Scientist: We start from a nanobody against a RelE/StbE replicon stabilization toxin from Archaeoglobales, with both chains numbered sequentially rather than by an antibody scheme.

Target: MKRSKENFRVRLSPKAKKFLNKLPKNDRERILSVLGALRENPFSLNIRKLEGTEFHRVRAGRIYRIIIHIDWENRIVVVFKIDKREKVYDRL

Starting nanobody: QVQLVETGGGLVQPGGSLRLSCTASGFSISDYSVTWYRQAPGKQRELVAVIYKRSGSSNYTDSVRGRFTISRDNTKNMVYLQMNSLKPEDTAVYYCNVGSSDSWGQGTQVTVSS

Folding the sequences together gives this model.
Amino acid sequence: MKRSKENFRVRLSPKAKKFLNKLPKNDRERILSVLGALRENPFSLNIRKLEGTEFHRVRAGRIYRIIIHIDWENRIVVVFKIDKREKVYDRL
Amino acid sequence: QVQLVETGGGLVQPGGSLRLSCTASGFSISDYSVTWYRQAPGKQRELVAVIYKRSGSSNYTDSVRGRFTISRDNTKNMVYLQMNSLKPEDTAVYYCNVGSSDSWGQGTQVTVSS
């Protein structure tokens, strides 16, 4: 089977939107690129399950992590939180 | 009540094949998209493959694309993962999951070793 575009819908929580809007332009563009890849084909990314939760983690460069929930049935990815890797897991 | 059971794992040489089965009980697997994950020792579970409900379309991580095939048999209430051209890097416990469930079976061990 050839690789296909999946056309997921990506939604950001208010917390994730606020964090993204505060980032420097270059960091924000990097994260937006990852969100675009999630929309087009999540399997193009290294998605890891967060044990004991319903969430997954995706990397955005070395510094940032994106916490997501994947609704496979409706093809929706909800971006729950974006933060630096050392802080993103706080209060999950 | 509601359970998924993974079977079919084993010890195999590099280049070998295995077919994993995911058997649902207490519900109809046709109502859900089914995912396979794998977990190597000391690592988090990683997404491997999905088969979508109704359409039957599928997708795979790049590391297994062309080697693994996910399929569904709704009459048997089962999903399969056919694994060909196995590599030592595929060694892991394999789990199936429905939807976005946080409920996991015991998994089935796949060991690829010469």

How does it sit?

Colleague: All structures and outcomes here are predictions, with no measured affinities behind them. The nanobody's framework lies along a target loop, with R45 and L47 pairing backbone to backbone with the target's K49 and I47. Binder T35, L47, V50 and Y52 gather around the target's W72, while its neighbor E73 meets CDR1. CDR2 reaches target E6 and F43, and CDR3 touches target G52, T53, H69 and I70.

Scientist: The first trial is S33Y/N59Y. In CDR1, S33 hydrogen-bonds to target E73; in CDR2, N59 bonds to target E6 and N41 and rests against F43. What happens?

Colleague: The pair is predicted to destabilize the complex greatly, and no reliable pose emerges. Tyrosines may be too long to reproduce those close polar contacts, though either swap could be responsible.

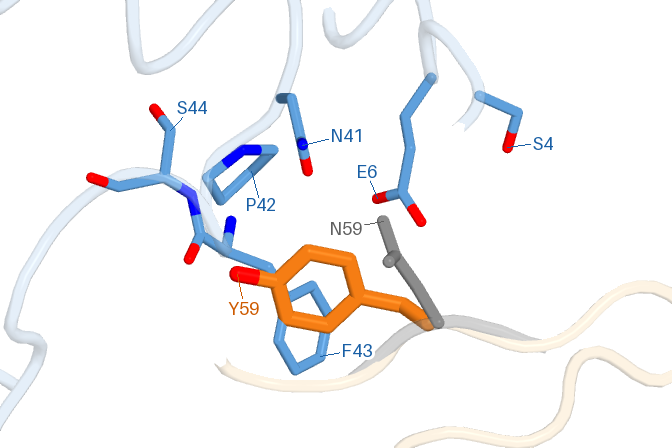
N59Y overlaid on the earlier pose near target E6, N41 and F43, with the old side chain gray, the new one orange and target residues blue. These views use one predicted model apiece and draw its polar contacts as dashes; a bond that most other predictions lack is treated as absent in the text.

Scientist: What about S33R/T35L? Besides the serine facing target E73, that changes a CDR1 threonine lying against target W72.

Colleague: It ranks far lower, with no dependable placement. Arginine could in principle pair with glutamate, but both replacements are larger, so crowding is plausible.

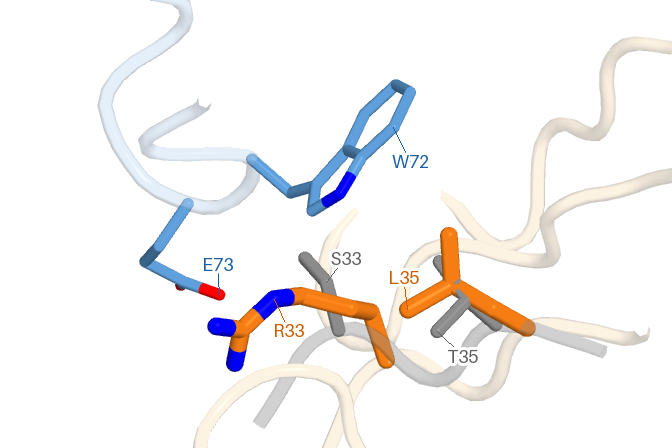
S33R/T35L beside target W72 and E73.

Scientist: V50 in CDR2 nestles against the target's F43 and W72. How does V50F fare?

Colleague: Much lower in the ranking, and the binding position becomes uncertain. Valine probably fills the space between those rings, leaving too little for another.

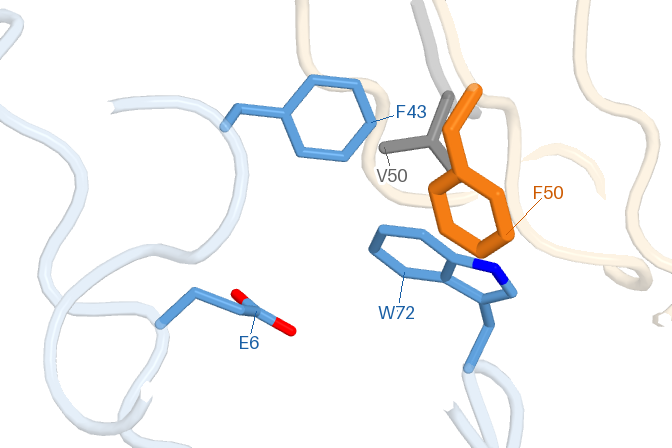
V50F with target E6, F43 and W72.

Scientist: G99 in CDR3 only grazes target W72. And G99V?

Colleague: That is predicted to destabilize the complex severely, leaving no trustworthy pose. There may be no room for a side chain, or the loop may need glycine's backbone freedom.

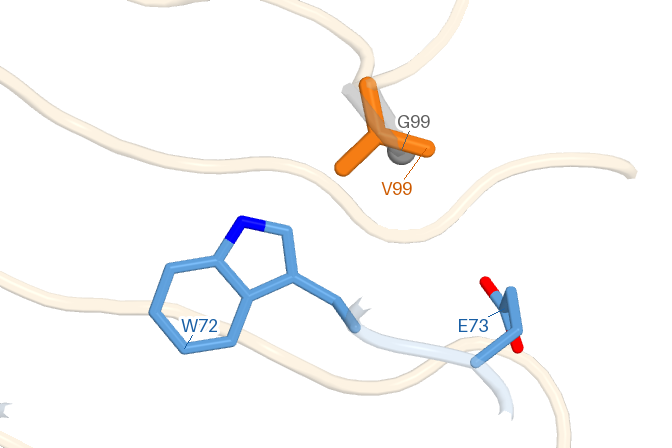
G99V near target W72 and E73.

Scientist: Next door, S100 lies against target H69 and hydrogen-bonds to the backbone of I70, both in a strand. What does S100E do?

Colleague: It ranks lower, without a settled pose. Serine's short hydroxyl can bond to a backbone at close range, which a long, charged glutamate probably cannot imitate.

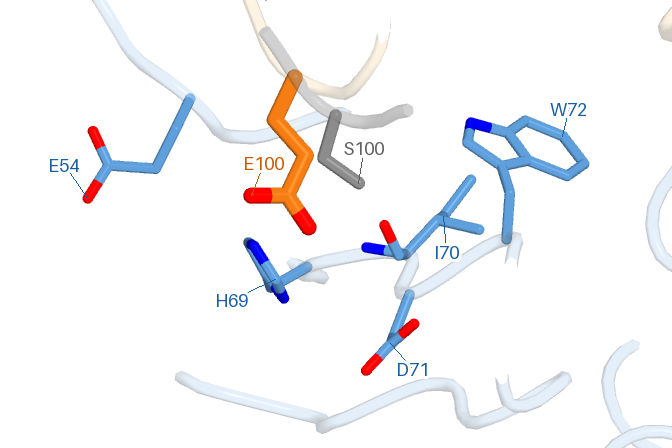
S100E near target E54, H69 and I70.

Scientist: Take D31E/S100I, changing that same serine and a CDR1 aspartate that just brushes target E73.

Colleague: The ranking falls far, and the nanobody cannot be placed with confidence. Isoleucine has no hydroxyl to offer the target's I70 backbone, a possible cause, although D31E may contribute.

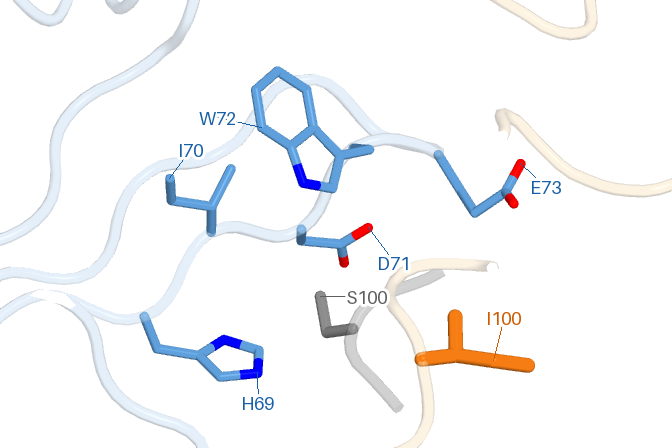
S100I near target H69, I70 and W72.

Scientist: Y52 in CDR2 bonds to target E6 and also lies against F8, W72 and R75. Suppose we pair it with the asparagine bridging target E6 and N41, as Y52N/N59G?

Colleague: A large destabilization of the complex is predicted, with no clear pose. Shrinking both residues presumably strips away packing and hydrogen bonds together.

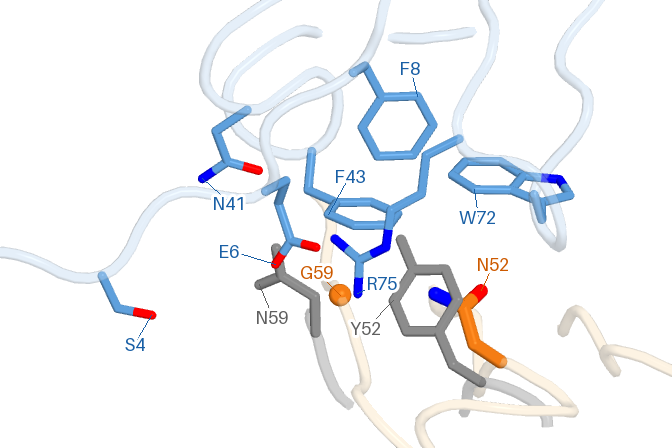
Y52N/N59G among target E6, F8, N41, F43, W72 and R75.

Scientist: Also in CDR2, K53 and S55 make only glancing contact with target E73 and R75, respectively. How about K53Y/S55V?

Colleague: It ranks far lower and yields no convincing pose. Such faint contacts don't explain that; perhaps the swaps disturb the loop's shape.

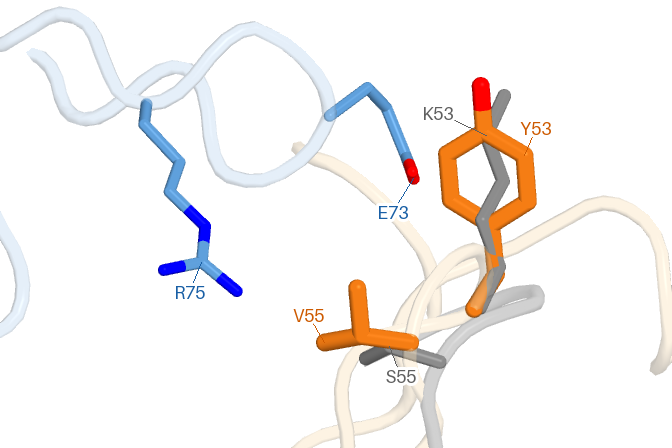
K53Y/S55V overlaid on the earlier pose beside target E73 and R75.

Scientist: D102 in CDR3 rests on the target's loop residues G52 and T53. What comes of D102N?

Colleague: This swap is predicted to stabilize the complex, and it becomes the best design so far. Asparagine keeps the packing and adds a hydrogen bond to the target's G52 backbone. Shedding a negative charge may also help, since target E51 and E54 flank this spot.

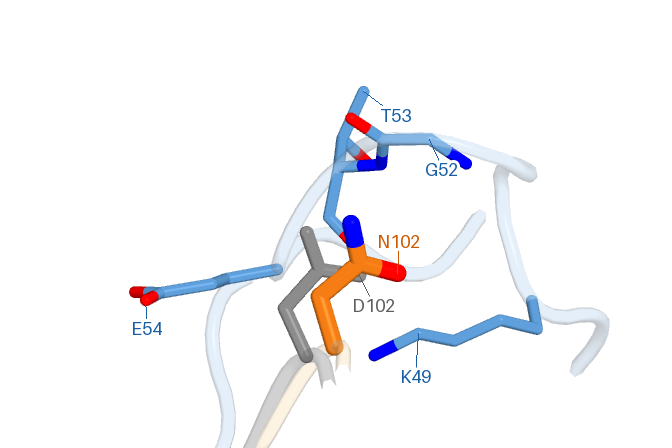
D102N beside target G52, T53 and E54.

Scientist: On that background, consider T35F/V50F. Both old residues touch target W72, and the valine also meets F43.

Colleague: It ranks far below the best design so far, with no reliable pose. V50F did likewise alone, so we learn little about T35F itself.

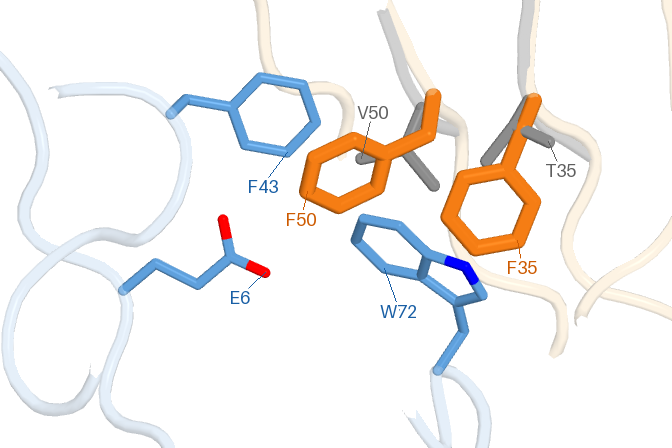
T35F/V50F overlaid on the earlier pose near target F43 and W72.

Scientist: Now D31S/N102S. D31 has no persistent target contact at this stage, while N102 bonds to target G52 and leans on T53. Where does that land?

Colleague: It ranks higher, and both swaps carry forward. S31 has no lasting contact either, and S102 keeps only the packing on target T53, so contacts don't explain the gain. Removing an acid near target E73 might help, but neither swap is isolated.

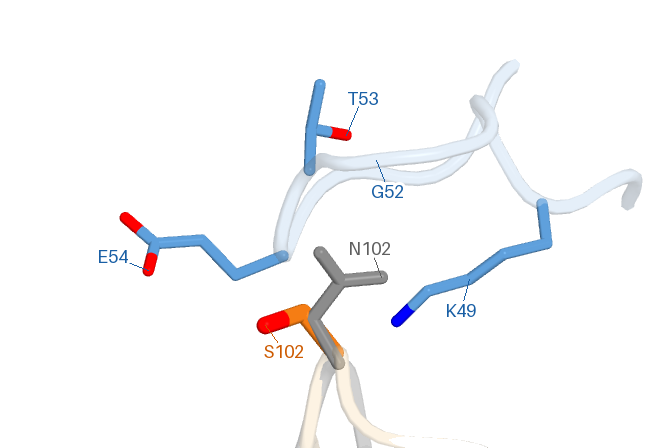
N102S near target G52, T53 and E54.

Scientist: What of Y52F/S100D? The tyrosine currently bonds to target E6 and touches W72 and R75; the serine still meets target H69 and I70.

Colleague: Together they are predicted to destabilize the complex strongly. F52 lies against target E6, F8 and W72, but both its hydrogen bond to E6 and that of binder N59 disappear. D100 gains a salt bridge to target K49 and a bond to H69 while losing the I70 backbone. The new bonds apparently don't repay the losses.

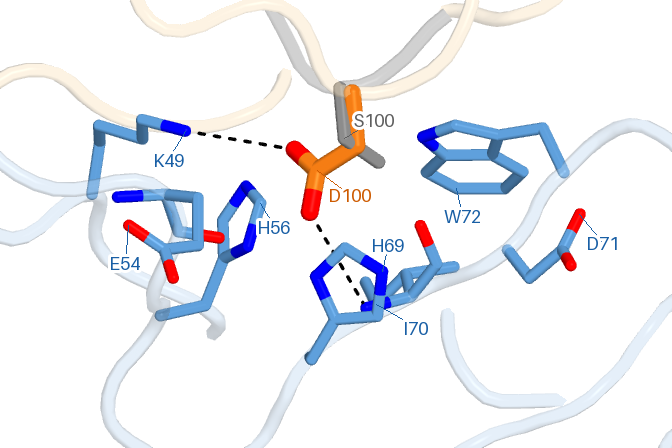
S100D among target K49, H69 and I70.

Scientist: And K53R alone, where the lysine scarcely reaches target E73?

Colleague: It ranks lower, even though arginine forms a salt bridge with E73. The contacts leave that unexplained, and an added charge pair evidently guarantees nothing.

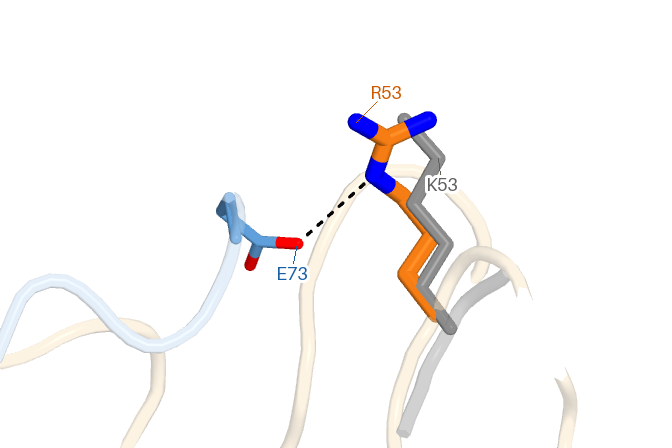
K53R beside target E73.

Scientist: How does S100R fare, replacing the serine against target H69 and I70?

Colleague: Far lower in the ranking. Arginine finds no stable target contact, binder E46 loses a salt bridge to target R48, and binder S102 comes off target T53. The long side chain probably doesn't fit, shifting the wider interface.

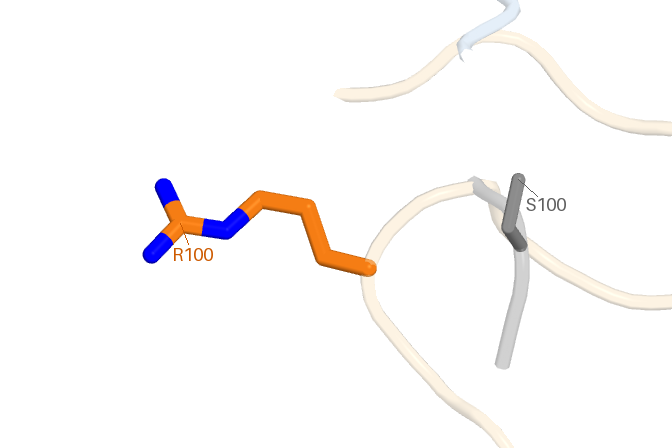
S100R with the earlier binder overlaid on the new pose and no target residue near enough to draw.

Scientist: Take Y52F/S102D, changing the tyrosine bonded to target E6 and the serine resting on target T53.

Colleague: The complex is predicted to be greatly destabilized. F52 retains the packing and D102 bonds to the target's G52 and T53 backbone. Binder S57 gains a bond to target E6, but positions 52 and 59 lose theirs, as in the earlier Y52F pair. The missing hydroxyl and restored negative charge are both suspects.

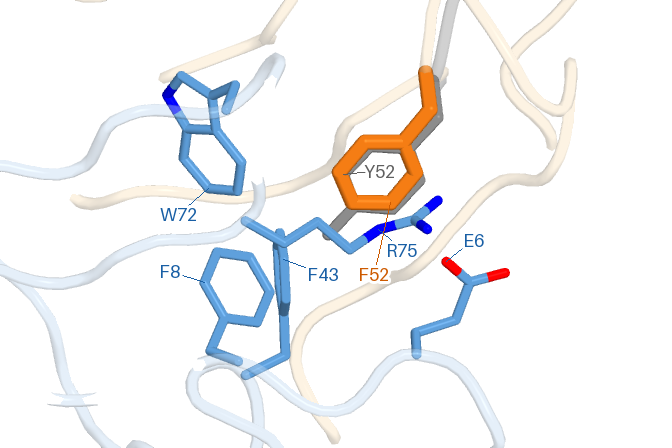
Y52F among target E6, F8, W72 and R75.

Scientist: Y52W/G99Y alters two neighbors of target W72, the tyrosine packed against it and the glycine skimming it. What follows?

Colleague: It ranks much lower, with no credible pose. Extra bulk around W72 is a likely cause, consistent with G99V, though the two swaps can't be separated.

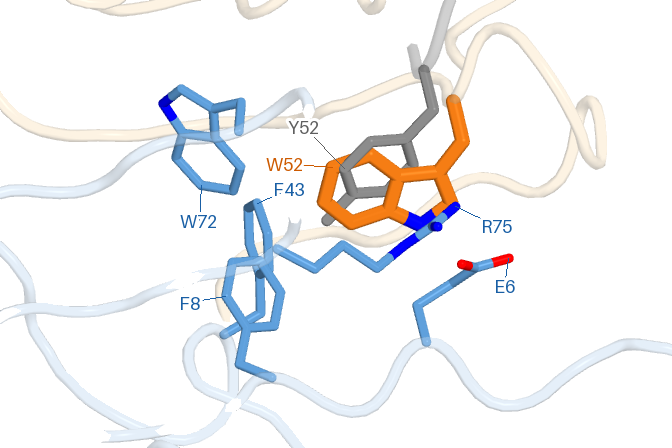
Y52W among target E6, F8, W72 and R75.

Scientist: And R54K/S102N? R54 in CDR2 lightly touches target E73 and N74, and S102 sits on target T53.

Colleague: The pair is predicted to stabilize the complex and becomes the best design so far. K54 only brushes target E73, while N102 packs against target G52 and T53 and bonds to the backbone of both. Those bonds may help, but an earlier gain came with losing this asparagine, so R54K could matter too.

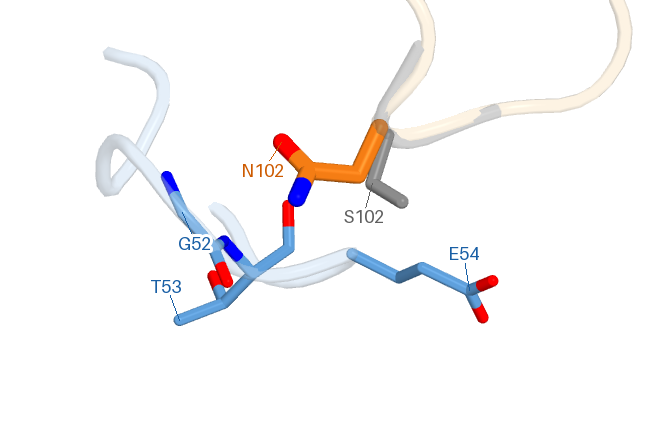
S102N beside target G52, T53 and E54.

Scientist: What does V50R do, in place of the valine against target F43 and W72?

Colleague: It is predicted to destabilize the complex heavily, with no firm pose, and is not kept. As with phenylalanine, size is the likely problem, here compounded by burying a charge.

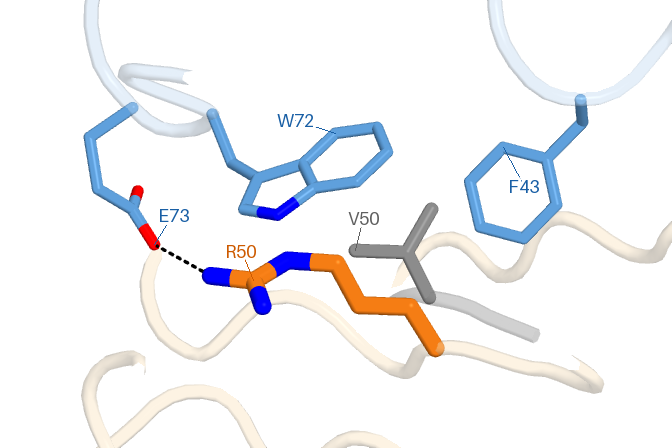
V50R near target F43, W72 and E73.

Scientist: So which design is best overall?

Colleague: The one carrying D31S/R54K/D102N, which ranks far higher than the start and has a confidently predicted interface.

Final nanobody: QVQLVETGGGLVQPGGSLRLSCTASGFSISSYSVTWYRQAPGKQRELVAVIYKKSGSSNYTDSVRGRFTISRDNTKNMVYLQMNSLKPEDTAVYYCNVGSSNSWGQGTQVTVSS

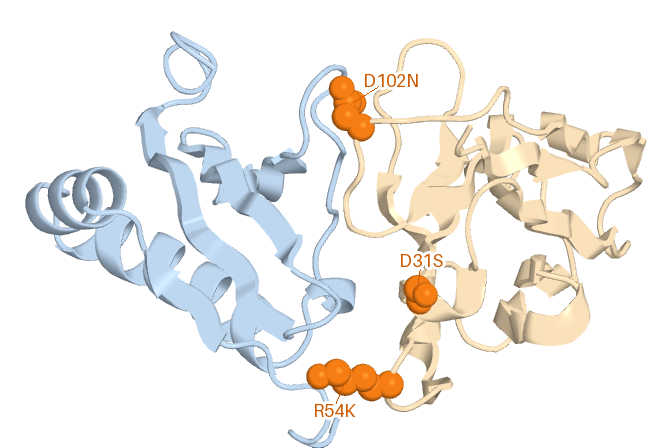
The final complex, with the target pale blue, the nanobody pale orange and the changed side chains as orange spheres.

Scientist: What does this target want from a binder?

Colleague: The predictions favor a close fit around target F43 and W72, supplied by compact binder T35 and V50, hydrophobic L47 and aromatic Y52. Every trial changing Y52 ranks lower, but always with a second swap, and its hydrogen bond to target E6 is absent from the final model, so the hydroxyl's role is uncertain.

Small polar residues suit the surroundings: binder S33 for target E73, N59 for target E6 and N41, and S100 for the target's I70 backbone, with glycine at binder position 99. The framework contacts from binder Y37, Q44 through L47, and W104 persist, though no trial tests them.

The gains come at the edge, where the predictions favor a neutral polar residue at binder position 102, against target G52 and T53. S31 and K54 accompany gains without earning separate credit. The predictions argue against added bulk near target W72, a large or charged residue at binder position 100, and choosing a swap merely because it offers a salt bridge.